Researcher: The target is a GAF domain-containing protein from a Crocinitomicaceae bacterium.

Target sequence: MKRETINYNDLYAETKGLLDQTVPLYTNLGNFAALLKHKSNWFWVGFYEVVGQQLILNAFQGPPACVKIPYGKGVCGKSWELETSIIVNNVNEFEGHIACNEASKSEIVIPIFDSKKNIAFILDIDHHTFNAFSKRDEIGIKKSISLIESLL

Starting minibinder: MSERELRRARAANALVRFALTRDPADRERAARALEELLAGGRGGSVQISVEELDRRRLRRLGRRFGARTPDPERRRRQLDENDRRIESR

Here is the predicted structure of the unmutated complex.
């Protein structure tokens, strides 16, 4: 069974219209999380910021989540360590998964790079069904993430 | 060598090989090796994006797993030898 598909060209155009380099980055990240949450049926959409050896919860939409995630731990920490996006179809089958909310069944994480090619943030998206995310979602979301990366 | 150590070694070699060759087939092998490592050998549950892995990042990841040589030709030979050892299991 497939859910209704997000129009990623629309997401890109709307993101481009929403981003404003004259306001704090936090405001832009919060507005993007709200837009993506609104356009999707996804349970949780949020950012973690790289601070020293930890990911610190930044702007998000959805229920409360982990405040701190160590380097290399969980899906987010592994995405940071491996410097690549990860799609997890069943979180129970990911070695070392951190269950910030027990309702989470599948997850996609996408690293966000600054102008020096260092990871500044991890975009984390969780859903309460298995297999919620696909390669199409990764490609589509990354298109909009490139606009966010241009502010870094 | 444990199954986990074999998966880590396979991922390390695959990452460095793709960094050296830039061949699409080597890119796919690196992605599959990383996916197996993250899923503890259980296939199908984890997908890694290989198009995000530029050469500089690939070399950095390979070094993290302990794969290192300054000479590209010597490194290719070392990678081939390591693959033979891994595949002999």
């Amino acid at each position: 069974m497939k859910r209704e598909t997000i129009n990623y060209n629309d997401l890109y155009a709307e993101t481009k219209g929403l981003l404003d380099q004259t306001v704090p980055l936090y405001t832009n990240l919060g507005n993007f999380a709200a837009l993506l949450k609104h356009k999707s049926n996804w349970f949780w959409v949020g950012f973690y910021e790289v601070v020293g050896q930890q990911l610190i919860l930044n702007a998000f939409q959805g229920p409360p989540a982990c405040v701190k995630i160590p380097y290399g731990k969980g899906v987010c920490g592994k995405s940071w360590e491996l410097e690549t996006s990860i799609i997890v179809n069943n979180v129970n089958e990911f070695e070392g998964h951190i269950a910030c909310n027990e309702a989470s069944k599948s997850e996609i994480v996408i690293p966000i790079f600054d102008s020096k090619k260092n990871i500044a943030f991890i975009l984390d998206i969780d859903h309460h069904t298995f297999n919620a995310f696909s390669k199409r979602d990764e490609i589509g979301i990354k298109k909009s993430i490139s606009l966010i990366e241009s502010l870094l | 060598m444990s199954e986990r150590e074999l998966r880590r070694a396979r991922a390390a070699n695959a990452l460095v090989r793709f960094a050296l060759t830039r061949d699409p087939a080597d890119r796919e092998r690196a992605a599959r090796a990383l996916e197996e490592l993250l899923a503890g050998g259980r296939g199908g549950s984890v997908q890694i994006s290989v198009e995000e892995l530029d050469r500089r990042r690939l070399r950095r990841l390979g070094r993290r797993f302990g794969a290192r040589t300054p000479d590209p030709e010597r490194r290719r030979r070392q990678l081939d030898e390591n693959d033979r050892r891994i595949e002999s299991r």

Modeller: All structures and binding outcomes here are computed predictions, not measurements.

Researcher: What does I48A/E51D do to the starting binder?

Modeller: It ranks worse, so the start remains the reference. In the binder's strand, I48 rests against target I86, whereas alanine only grazes nearby residues. In the following loop, the shorter D51 loses E51's salt bridge to target K135. Either loss could be responsible.

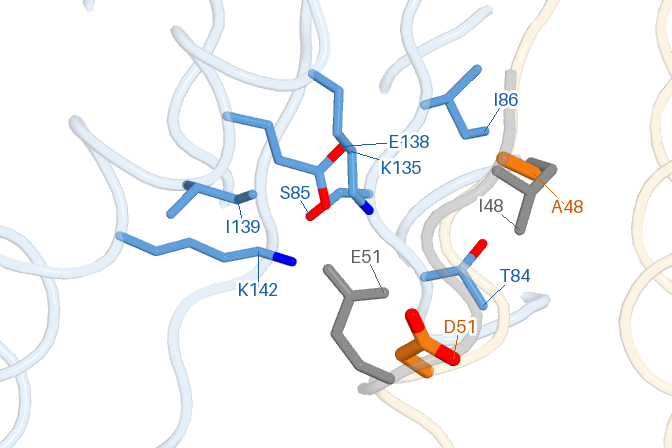
I48A/E51D near target I86 and K135, with old side chains gray, new ones orange and target residues blue. Throughout, dashed lines are the polar contacts of just the one model drawn; the text counts only contacts that most of the models share.

Researcher: And S45A, in the loop before the strand?

Modeller: Predicted binding is improved, and this becomes the reference. Alanine gives up serine's hydrogen bond to target E93, but still touches that residue and keeps the backbone hydrogen bond with target N89. The hydroxyl seems dispensable, perhaps because it bonds just as well to water.

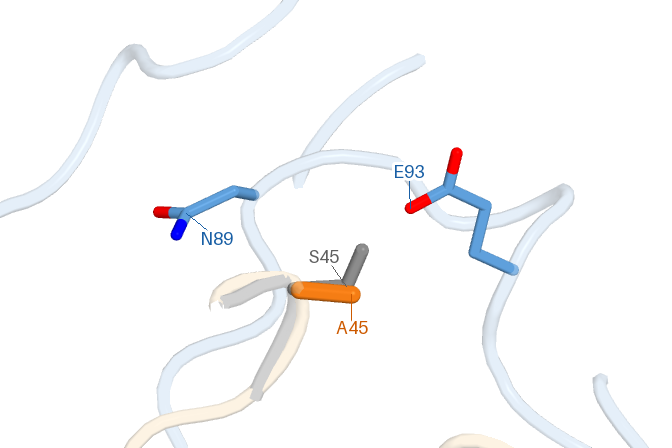
S45A beside target N89 and E93.

Researcher: How about L37Y/A45V/E52L/R60D?

Modeller: That combination is expected to hurt. Y37, in the second helix, gains a hydrogen bond to target K78, and V45 keeps alanine's contacts. However, loop residue 52 loses its salt bridge to target K142, and residue 60, in the third helix, loses its bridge to target E83. Those lost charge pairs may outweigh the gain.

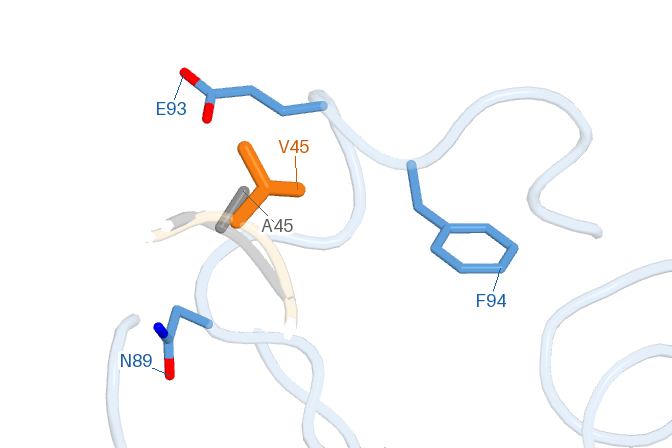
A45V with target N89, E93 and F94.

Researcher: What happens with L34M/L37F/G40A/R42D?

Modeller: It ranks far worse, with no reliable binding arrangement predicted. In the reference, helix residues L34 and L37 and loop residue G40 only brush the target, while R42 lies against target E93. Aspartate there might repel E93, but the substitutions cannot be separated.

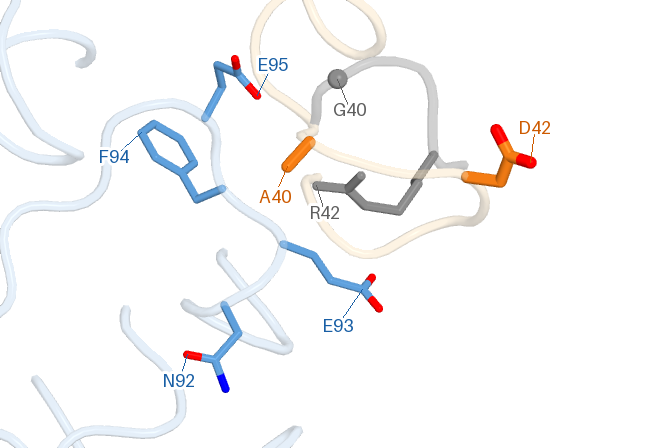
G40A/R42D near target E93, F94 and E95.

Researcher: And A45E by itself?

Modeller: It is expected to reduce affinity. Glutamate keeps the backbone bond with target N89 and the contact with target E93, and binder R42 even gains a salt bridge to E93. The likely cost is a larger, negative side chain beside an acidic one.

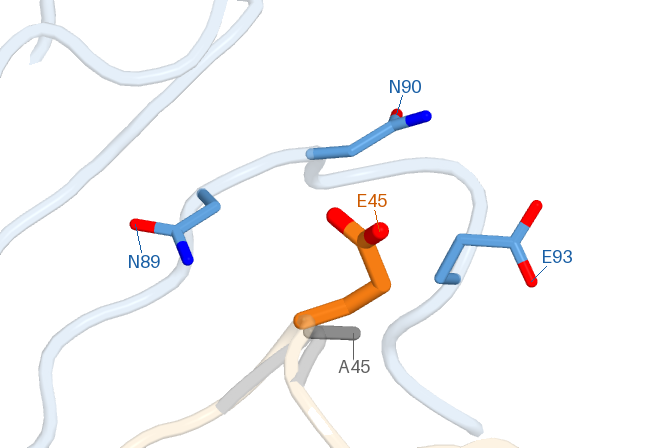
A45E beside target N89, N90 and E93.

Researcher: What about Q47W, in the strand?

Modeller: Predicted binding is essentially unchanged, so the reference stays. The side-chain contact shifts from target I87 to target K135, while the backbone hydrogen bond with I87 persists. That bond needs no particular side chain, which may explain the tolerance.

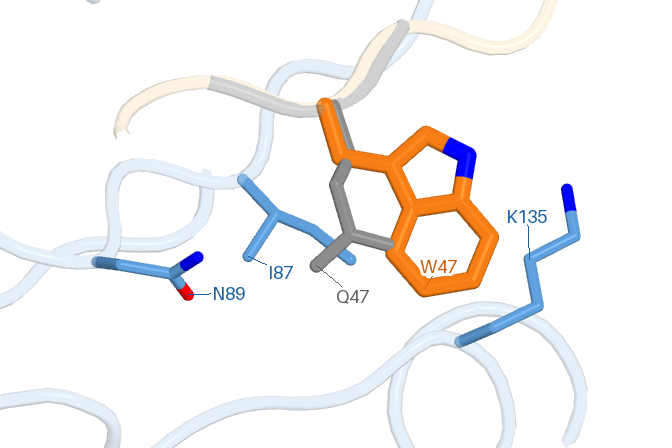
Q47W with target I87, N89 and K135.

Researcher: And the pair R42K/Q47W?

Modeller: It ranks about level with the reference and is not kept. K42 lies against target E93 as arginine does, and W47 here leans on target I87. Since Q47W alone is neutral, lysine appears an adequate stand-in at 42.

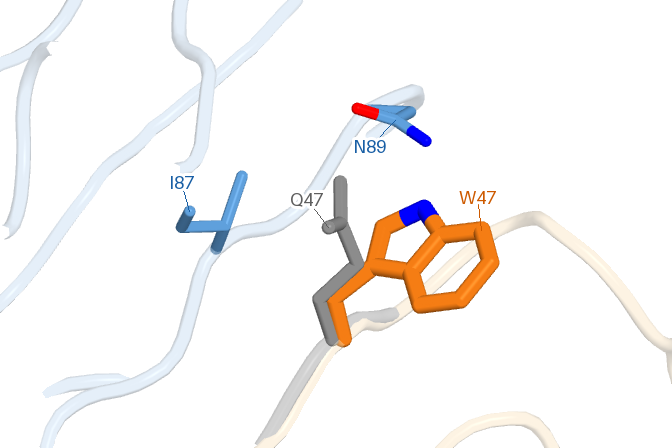
Q47W beside target I87 and N89.

Researcher: How does L38F/G40Q/I48H/E51D fare?

Modeller: Predicted binding is sharply reduced, and the binder finds no dependable placement. In the reference, L38 of the second helix nestles against target K78 and F94, and I48 against target I86, while G40 and E51 make only glancing contact. A rigid ring at 38 or a polar one at 48 may fit poorly, though neither is isolated.

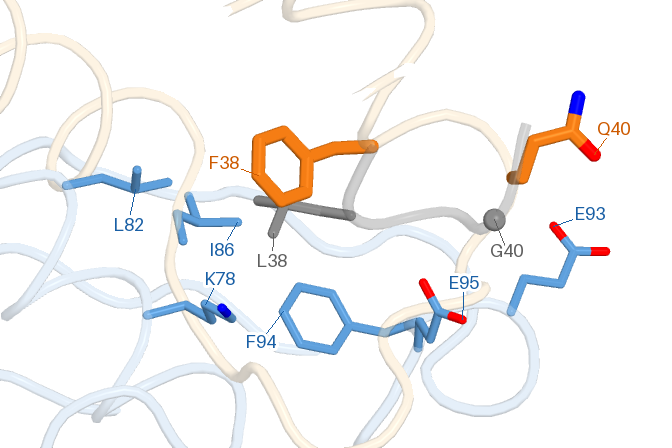
L38F/G40Q laid onto the reference's pose, near target K78, F94 and E95.

Researcher: What about G40A/R42E, both in the loop after the second helix?

Modeller: The pair is predicted to destabilize the complex substantially. A40 gains contacts with target E93 and E95, including a backbone hydrogen bond, but E42 scarcely reaches E93. Elsewhere, binder F65 loses touch with target L82. Charge repulsion would fit both this and the R42D design, but both also contain G40A, so losing glycine's flexibility could equally matter.

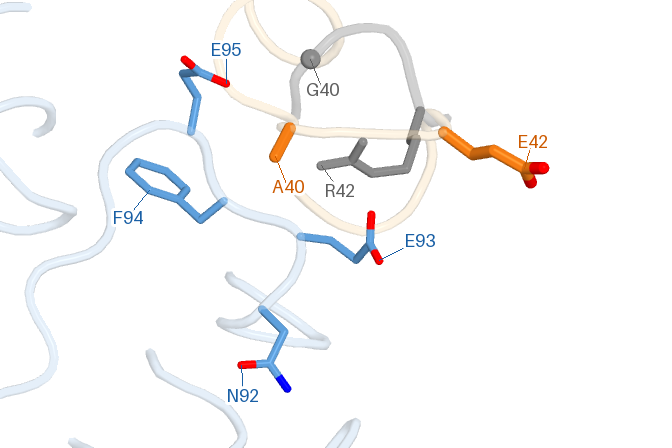
G40A/R42E near target E93, F94 and E95.

Researcher: And L38M/R60L?

Modeller: This is expected to hurt considerably. Methionine preserves leucine's contacts with target K78 and F94 and its backbone bond with target E95, whereas L60 cannot form arginine's salt bridge to target E83. The R60D design also lacks that bridge, which suggests it matters, although methionine may contribute to the drop.

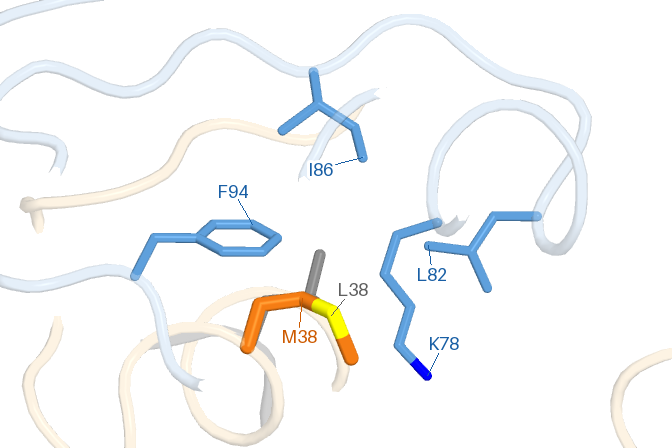
L38M among target K78, L82, I86 and F94.

Researcher: What does A39K/A45N do?

Modeller: It ranks worse. K39, in the second helix, only skims the target, much as alanine does. N45 trades contact with target E93 for target N90, hydrogen bonding to its backbone, and binder L38 loses its backbone bond with target E95. A larger residue at 45 may shift this region unfavorably.

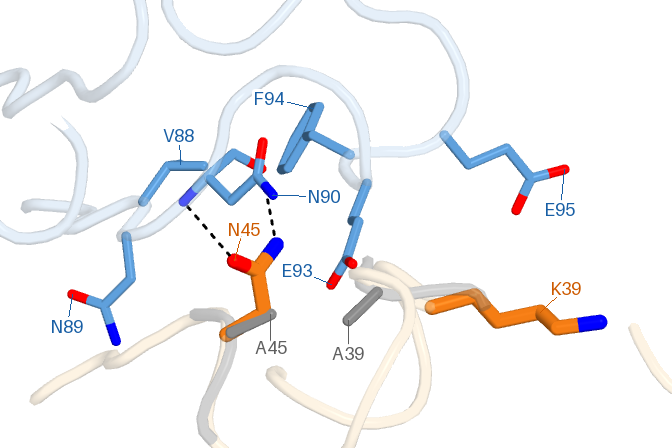
A45N/A39K near target N89, N90, E93 and E95.

Researcher: How about F18Y/R42K/S49N/R57K?

Modeller: It is expected to enhance affinity and becomes the reference. Residue 18, in the first helix, has no lasting target contact before or after, and K42 still meets target E93. Loop residue N49 keeps the backbone bond to target T84 but loses serine's bond to target K135. In the third helix, K57 retains the salt bridge to target E83 but drops a bond to target K117's backbone. These contacts don't explain the gain.

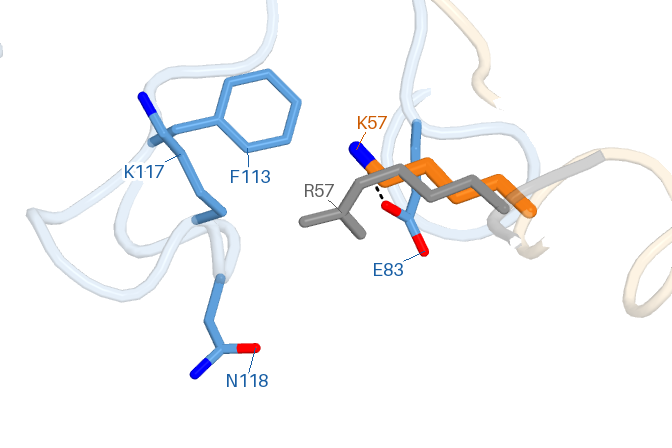
R57K with target E83, F113 and K117.

Researcher: And R4E, in the first helix?

Modeller: Predicted binding stays about the same, and arginine is retained. Reversing the charge removes a salt bridge to target E95, so that pairing apparently contributes little, possibly because it is exposed to water.

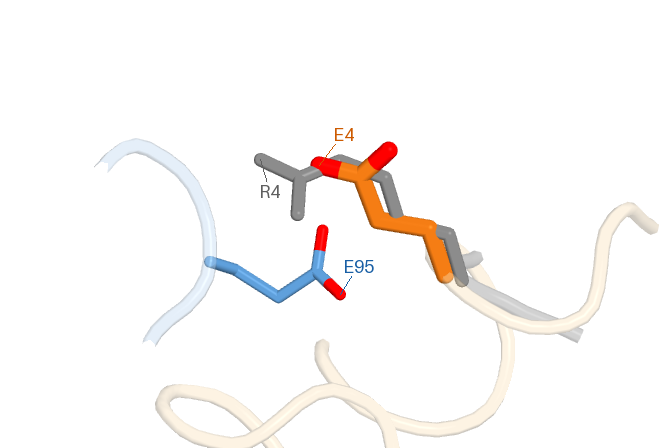
R4E with target E95.

Researcher: What happens with V46Y/E52Y?

Modeller: It ranks much worse, and no trustworthy complex is predicted. In the reference, strand residue V46 sits against target F94, and E52 pairs with target K142. Tyrosine could crowd the first site and cannot supply the negative charge at the second.

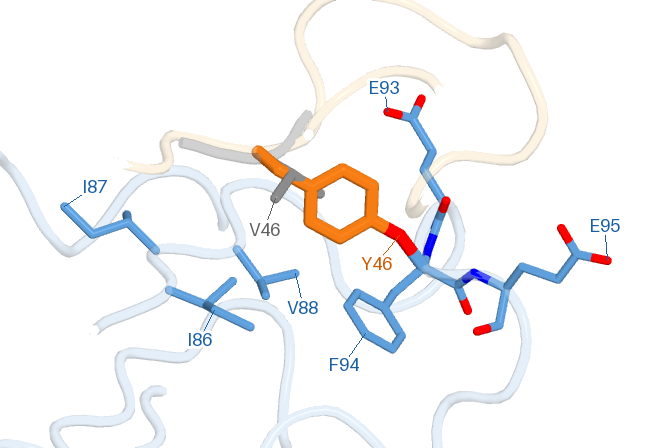
V46Y near target I86, V88 and F94.

Researcher: And Q47W/I48V?

Modeller: Predicted binding is improved, and both substitutions are kept. W47 holds the backbone bond with target I87 and spreads across target I87, K135 and E138. The smaller V48 touches target I86 only lightly, while binder N49 gains hydrogen bonds to target E138 and the backbone of target S85. Trimming 48 may let the strand settle differently, but valine never appears alone, and tryptophan's neutral results come from an earlier reference.

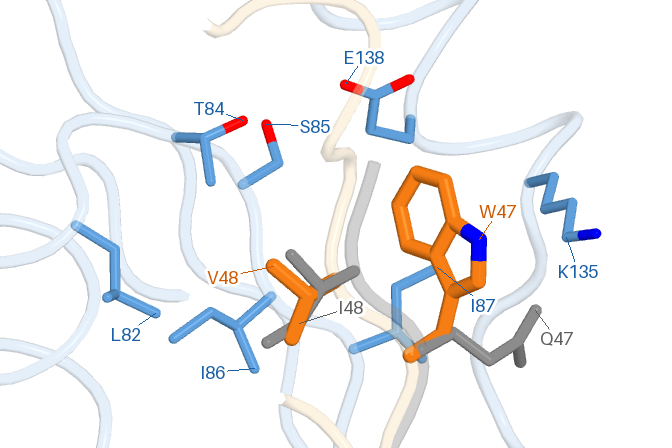
Q47W/I48V with target S85, I86, I87, K135 and E138.

Researcher: Which design ranks best overall?

Modeller: That last one, which ranks far better than the start and has a confidently predicted interface. It carries F18Y/R42K/S45A/Q47W/I48V/S49N/R57K.

Final sequence: MSERELRRARAANALVRYALTRDPADRERAARALEELLAGGKGGAVWVNVEELDRRKLRRLGRRFGARTPDPERRRRQLDENDRRIESR

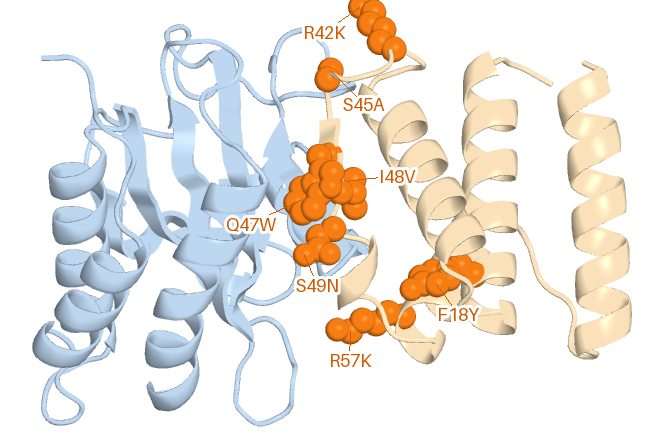
The final complex, with the target pale blue, the binder pale orange and side chains that differ from the start as orange spheres.

Researcher: What does this target want from a binder?

Modeller: The predictions favor a binder strand and flanking loops that hydrogen bond through their backbone to target T84, S85, I87 and N89. Along that stretch they favor a small alanine at 45, valine at 46, and tryptophan at 47 paired with valine at 48, followed by asparagine at 49. The best design also has nonpolar contacts from binder L38 to target K78 and F94, and from binder L61 and F65 to target L82.

Around these, the predictions favor complementary charges: positive binder residues at 42 near target E93, at 57 and 60 for target E83, and at 64 for target E81, plus glutamate at 52 for target K142. The charge at binder position 4 seems to matter little.

They disfavor glutamate at 45. Less certainly, since these changes come only in combinations, they argue against an acidic residue at 42, replacing G40, aromatic rings at 38 or 46, alanine or histidine at 48, and removing the charges of E52 or R60.